# Reading a minibinder's interface with acylphosphatase

An aspartate sits among aromatic and aliphatic side chains on one helix of the target, a negative charge in otherwise oily surroundings. The target is acylphosphatase from Methanoregulaceae, and its designed partner is a helical minibinder of 86 residues. All structures and binding outcomes described here are computed, and none has been measured.

Target sequence: MKKVLVRVRGRVQGVGFRYFVRDAAMIHGVTGWVKNNPDGSVSVAASGEEGILRDFLQDLWAKDDPIIRVNAMHTEWHDADNPGEGFEIRR

Starting binder: MSGRPLTREEEEYYEANREELLRRARRELPGEFSEEEVEEVARAAAARGVAVRAEAPPEEAAWLLGYGPLRFFRLARRYLRRRRRR

The two are predicted to dock like this:
Amino acid sequence: MKKVLVRVRGRVQGVGFRYFVRDAAMIHGVTGWVKNNPDGSVSVAASGEEGILRDFLQDLWAKDDPIIRVNAMHTEWHDADNPGEGFEIRR
Amino acid sequence: MSGRPLTREEEEYYEANREELLRRARRELPGEFSEEEVEEVARAAAARGVAVRAEAPPEEAAWLLGYGPLRFFRLARRYLRRRRRR
């Protein structure tokens, strides 16, 4: 069980990106949250099995999306104690 | 998908909209996908629809339910294709 903290930069606010992240989380079965940051980036926290998290993170690049553009992604990995329940969009 | 059972609300939504959800999932999952996979995605789409209606402001909800499902189905197809290779 792992946890990942991610900061995503690019054209990622005001374009439905947080909902896209939750769709990906629902599909992969990861728990956590996503929020917009004041500087225009988006933060994501996700917990799950490492292989699942790697696939989840790959999807967050939003390849081939005509509106979302991810330019950079900073990821920190941690051992996880207990995954939460669900995946929350924080305001 | 997640493997998590639908909540009661999600199950009720799925049953009430089953034909439409399956029709849409069949359209987005071409013939390489089994009926079991199509149903799996249709049930996940129901859970997504419940979440969007509960959480999104009305103006965002309309967009998410109209255009946004294309992003969801693309993610679902990628997920299923990866799972096959495992």

In the starting model, that aspartate, target Asp23, pairs with Arg48 on the binder's second helix. The binder's third helix lies across target Tyr19, Phe20 and Ile27 and extends arginines toward target Asp55, Asp59 and Asp65. Below, residues belong to the binder unless marked as the target's, and each mutant is made from, and compared with, the best design so far.

## The second helix and its neighbours

The first mutant combines Arg48Met and Val52Asp, and it ranks far worse than the starting design. Methionine still rests against target Asp23 and Met26, but it has no charge with which to form a salt bridge. Asp52 pairs with target Arg22 while Glu55 loses that partner, and Ala56 and Glu60 lose their contacts with target Tyr19. The new salt bridge thus seems only to displace an old one, though either replacement could cause the decline.

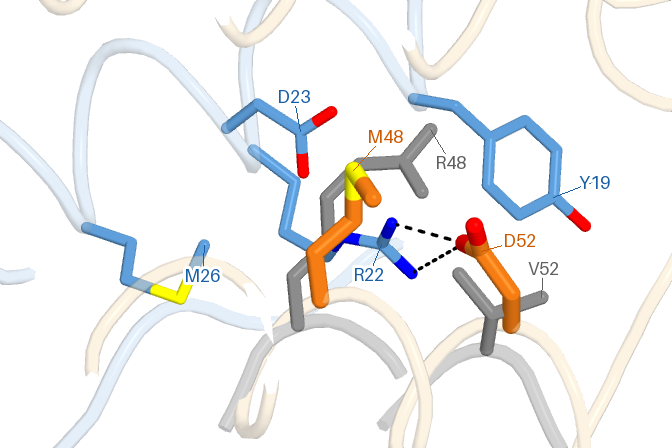
Arg48Met and Val52Asp are shown with old side chains in gray, new ones in orange, and target Tyr19, Arg22, Asp23 and Met26 in blue. Dashes in these pictures mark polar contacts in a single prediction; the text counts only contacts that most of the models share.

With Arg48His and Leu64Trp, the design is predicted to bind worse. Histidine offers target Asp23 a hydrogen bond in place of the salt bridge and no longer lies against target Met26. On the third helix, tryptophan only grazes target Tyr19, where the smaller leucine packs. Glu60 also trades its hydrogen bond to that tyrosine for a salt bridge with target Arg18.

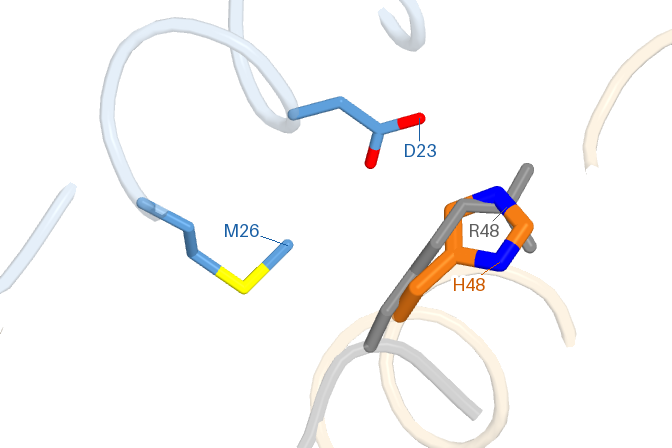
Arg48His is shown beside target Asp23 and Met26.

Ala56Ser with Tyr67Glu ranks about level with the starting design, which stays in place. Serine, in the loop after the second helix, loosens the contact with target Tyr19, while Glu60 gains packing against that ring, perhaps compensating. Position 67 gives up only a glancing contact with target Pro66.

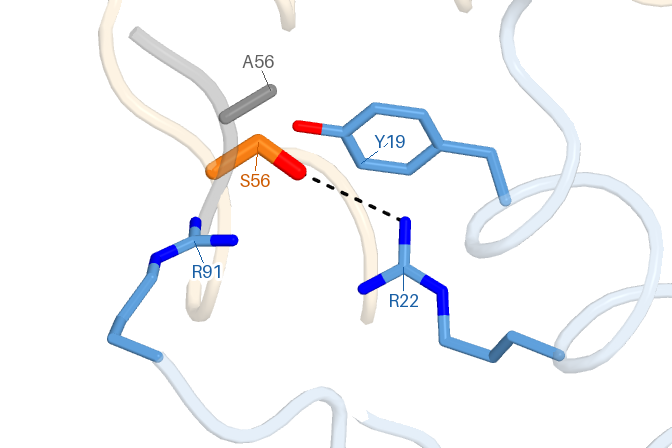
Ala56Ser appears with target Tyr19, Arg22 and Arg91.

The mutant carrying Glu55Thr and Gly66Asp scores above the starting design, and both replacements are carried forward. At the end of the second helix, threonine hydrogen-bonds to target Arg22 where glutamate forms a salt bridge. Position 66, on the third helix, has no lasting contact with the target before or after. These contacts do not explain the gain, and neither replacement can be credited alone.

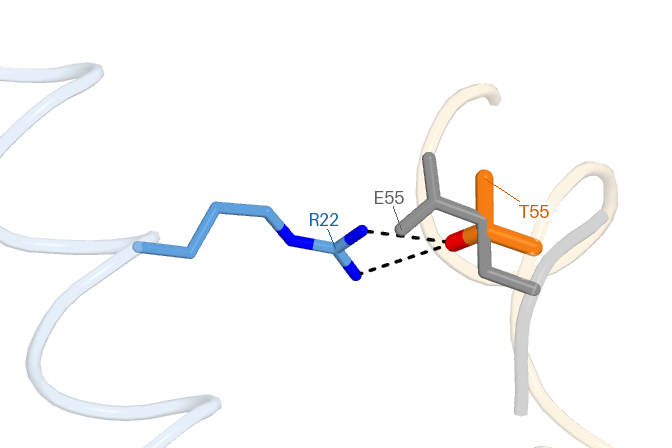
Glu55Thr is shown next to target Arg22.

Met1Glu together with Arg48Lys ranks far worse than the best design so far. At the binder's amino terminus, glutamate loses methionine's hydrophobic contact with target Ile27. Lysine keeps both the salt bridge to target Asp23 and the packing against target Met26. The cost may lie at the terminus, or in exchanging arginine's broad, flat guanidinium group for a compact amine with a different hydrogen-bonding geometry.

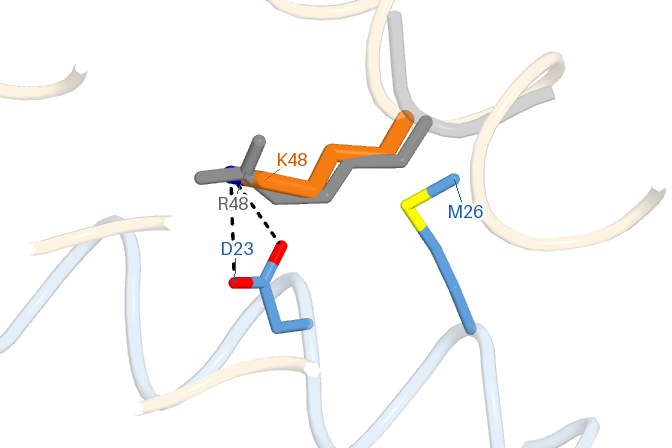
Arg48Lys is drawn with target Asp23 and Met26.

## The hydrophobic centre and its acidic borders

Ala44Ser and Leu75Tyr give a mutant that is predicted to bind far worse. Ala44 only brushes target Met26, whereas Leu75 nestles among target Phe20, Asp23, Ala24, Ile27 and Asp59. The mutant cannot be placed reliably on the target, so its contacts are unknown. A reasonable inference is that tyrosine's rigid ring and hydroxyl do not fit the space that leucine fills.

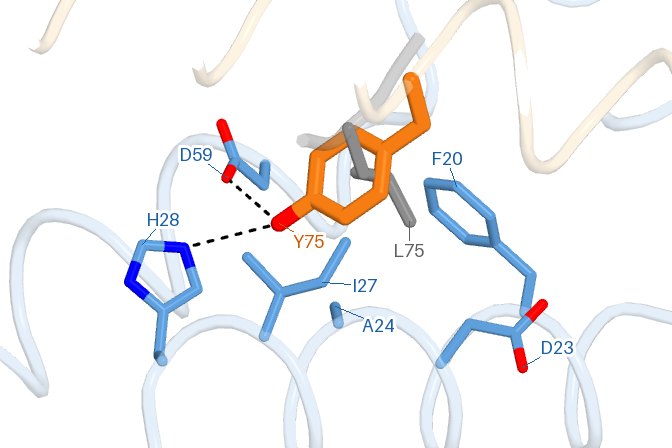
Leu75Tyr is shown among target Phe20, Asp23, Ala24, Ile27, His28 and Asp59.

Pairing Val52Ala with Arg86Lys scores below the best design so far. Position 52 stays in marginal contact with target Arg22, and the terminal lysine preserves the salt bridge to target Asp55. Contacts even appear between Glu60 and target Arg18 and between Trp63 and target Val15, so the interface offers no clear reason for the drop.

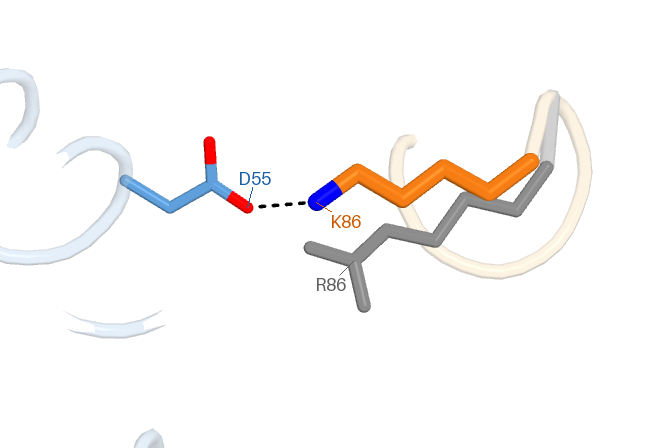
Arg86Lys appears beside target Asp55.

Arg48Leu with Arg82Lys ranks far worse. Leucine lies against target Tyr19 and Asp23 but cannot balance the aspartate's charge. Near the end of the third helix, Lys82 pairs with target Asp55 instead of target Asp59, and Arg86 loses its own bridge to target Asp55. Thr55 also turns from target Arg22 to target Tyr19, which Glu60 releases. Losing charge pairs in separate parts of the interface plausibly adds up.

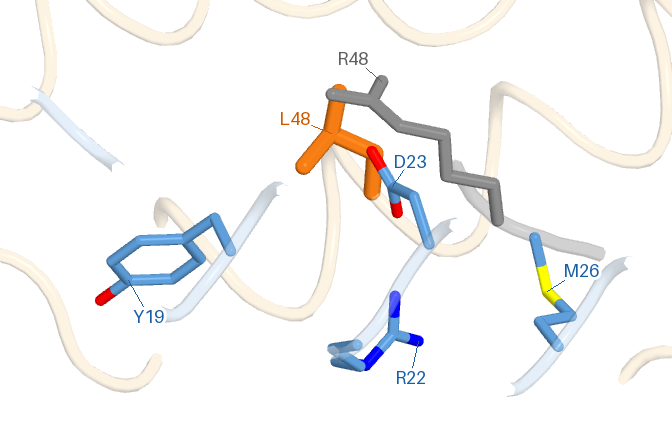
Arg48Leu is drawn with target Tyr19, Arg22, Asp23 and Met26.

The combination of Pro69Leu and Tyr79Phe is predicted to bind better and becomes the best design so far. Before the change, Tyr79 leans on target Ile27; phenylalanine, the same ring without the hydroxyl, meets target His28 as well. Trp63 also settles against target Gly16. Position 69 makes no stable target contact in either form, but proline lacks the backbone amide hydrogen that a helix uses, so leucine may steady the third helix. Either replacement, or both, could supply the gain.

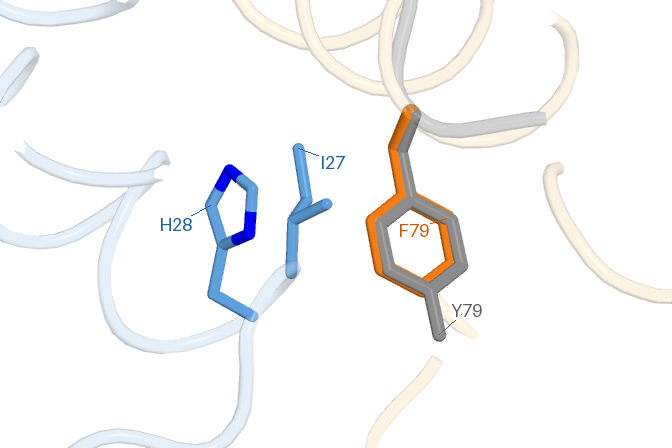
Tyr79Phe is shown with target Ile27 and His28.

## The outlying first helix and the ends of the third

Arg27Glu and Pro30Gly leave the ranking essentially unchanged and are not kept. These positions, in the first helix and the following loop, do not engage the target with either set of side chains. That probably explains why even a charge reversal is tolerated.

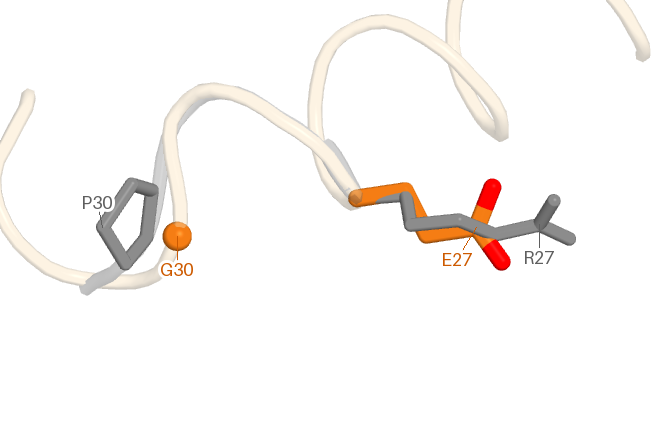
Arg27Glu and Pro30Gly are shown with no target residue near enough to draw.

With Phe79Val and Arg82Tyr, the mutant ranks worse. Valine still reaches target Ile27 and His28, although it has less surface to offer than a ring. Tyrosine keeps the packing against target Asp55 but forfeits the salt bridge to target Asp59, and Glu60 loses its hydrogen bond to target Tyr19. Both the smaller side chain and the missing charge may contribute.

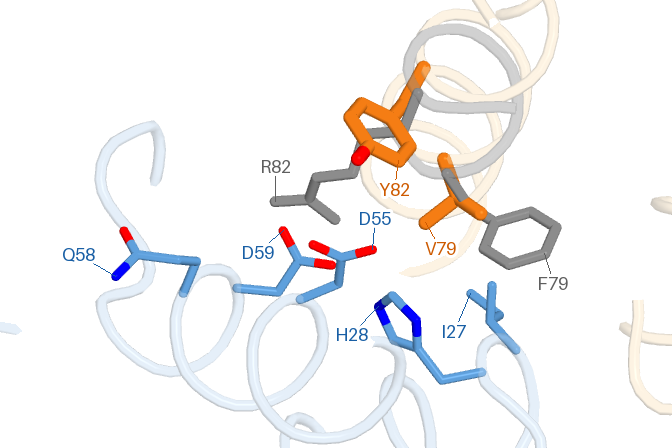
Phe79Val and Arg82Tyr appear with target Ile27, His28, Asp55, Gln58 and Asp59.

Trp63Ile plus Phe79Asp scores below the best design so far. Isoleucine loses tryptophan's contact with target Gly16, and aspartate touches target Ile27 but no longer target His28. Holding a carboxylate against a hydrophobic side chain tends to strip away water without supplying a polar partner, which may add to the cost of the lost packing.

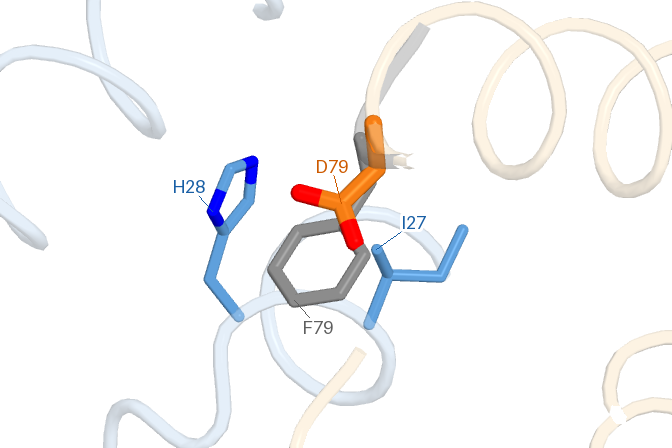
Phe79Asp is drawn beside target Ile27 and His28.

The mutant with Arg8Pro and Arg85Ala is predicted to bind about as well as the best design so far and is not adopted. Neither position, one in the first helix and one at the end of the third, holds on to the target before or after. Removing both arginines with little effect suggests that the placement of positive charge matters more than its total.

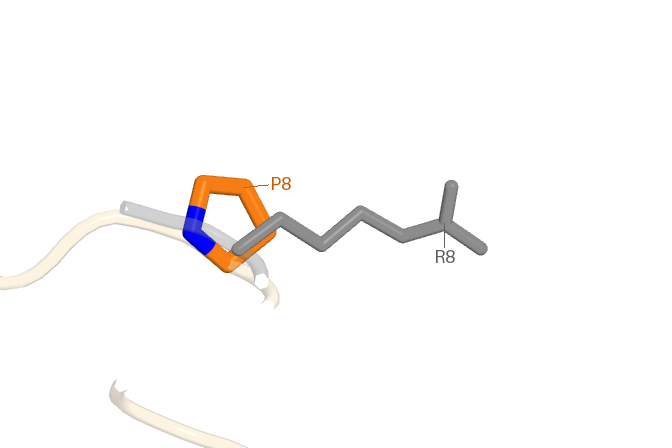
Arg8Pro is shown without target residues, as none lies close enough.

## Along the third helix, beside the target's loops and helices

Ala47Ile with Arg71Ser ranks worse. Arg71 hydrogen-bonds to the backbone of target Val15, lies against target Phe20 and Ile68, and forms a salt bridge with target Asp65. The much shorter serine manages only contact with target Phe20 and a hydrogen bond to target Asp65. On the second helix, Ile47 gains packing against target Met26, apparently too little to compensate.

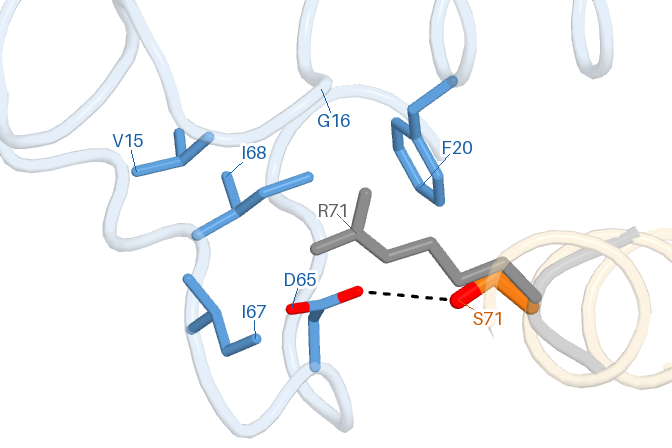
Arg71Ser is shown among target Val15, Gly16, Phe20, Asp65, Ile67 and Ile68.

Val52Ile and Tyr67Trp together score about the same as the best design so far, which is retained. Isoleucine, like valine, only skims target Arg22. Tryptophan gives up the hydrogen bond to target Asp65 and the packing against target Ile67 that tyrosine makes in this design, suggesting that those contacts contribute little.

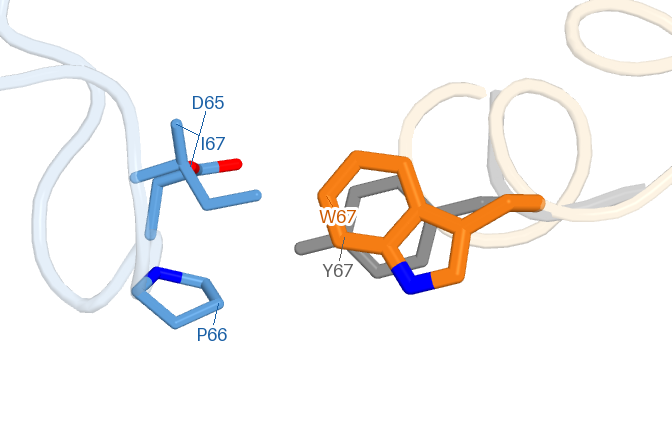
Tyr67Trp appears with target Asp65, Pro66 and Ile67.

A mutant bearing Gly68His and Arg82Lys is predicted to bind far worse. Lysine again pairs with target Asp55 at the expense of target Asp59. Gly68 sits just within reach of target Asp23, whereas histidine finds no stable contact. Further off, Arg48, Thr55 and Ala56 lose their respective contacts with target Met26, Arg22 and Tyr19. Added bulk at position 68 may shift the binder, but its effect cannot be separated from the lysine's.

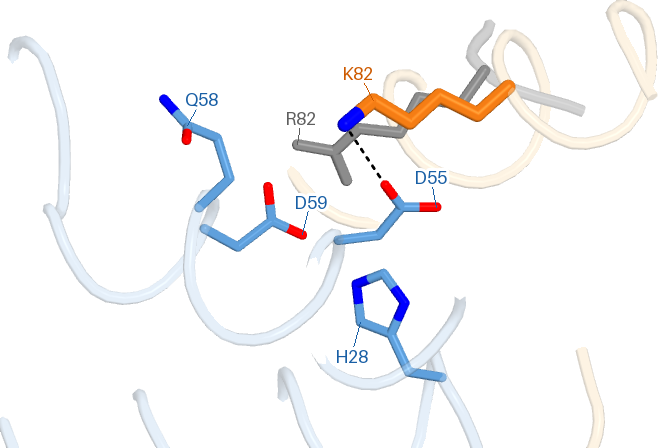
Arg82Lys is drawn with target His28, Asp55, Gln58 and Asp59.

Ala56Ser combined with Leu75Ala scores below the best design so far. Of leucine's broad contact with the centre of the site, alanine retains only a faint touch on target Ile27. Ser56 leaves target Tyr19, and Trp63 leaves target Gly16. Since Ala56Ser is tolerated in an earlier pairing, the space left empty at position 75 is the likelier cause.

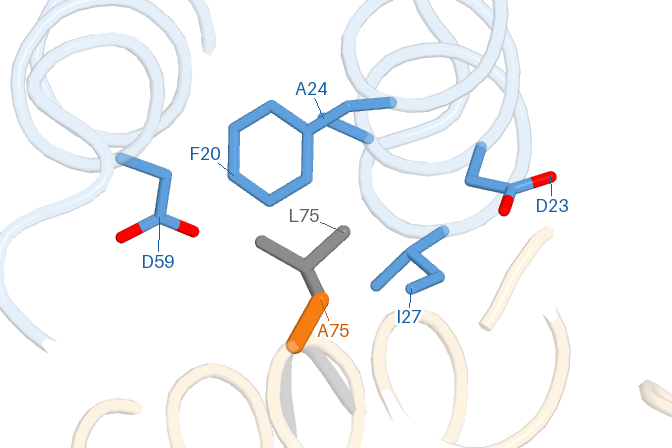
Leu75Ala is shown among target Phe20, Asp23, Ala24, Ile27 and Asp59.

## The interface as a whole

The best design overall carries Glu55Thr, Gly66Asp, Pro69Leu and Tyr79Phe. It ranks far better than the starting design, and its interface is predicted with confidence.

Final binder: MSGRPLTREEEEYYEANREELLRRARRELPGEFSEEEVEEVARAAAARGVAVRATAPPEEAAWLLDYGLLRFFRLARRFLRRRRRR

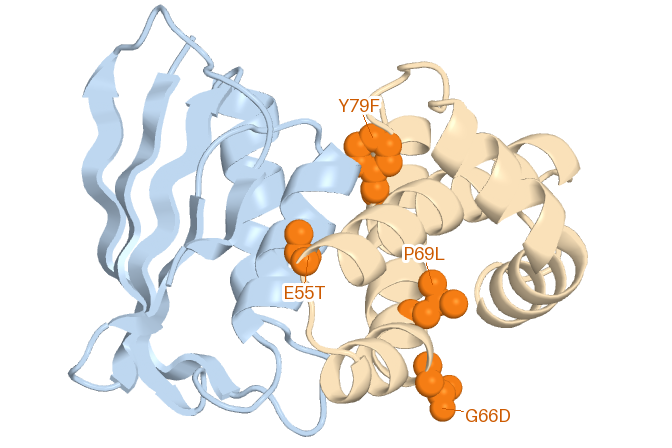
The whole final complex is shown with the target in pale blue, the binder in pale orange, and side chains that differ from the start as orange spheres.

The predictions favor a hydrophobic centre bordered by arginines, although paired replacements leave each position's share an inference. The centre calls for a medium-sized aliphatic side chain like Leu75, with Phe72 alongside and a nonpolar ring at position 79 against target Ile27 and His28. Around it, Arg48 pairs with target Asp23, Arg71 with target Asp65, Arg78 and Arg82 with target Asp59, and Arg86 with target Asp55. The favored design also has threonine at 55, aspartate at 66 and leucine in place of proline at 69.

The same predictions argue against tyrosine or alanine at 75, a small or charged side chain at 79, and a short one at 71. They also discourage replacing the arginines at 48, 82 and 86, even with lysine, whose mutants rank worse despite keeping the positive charge.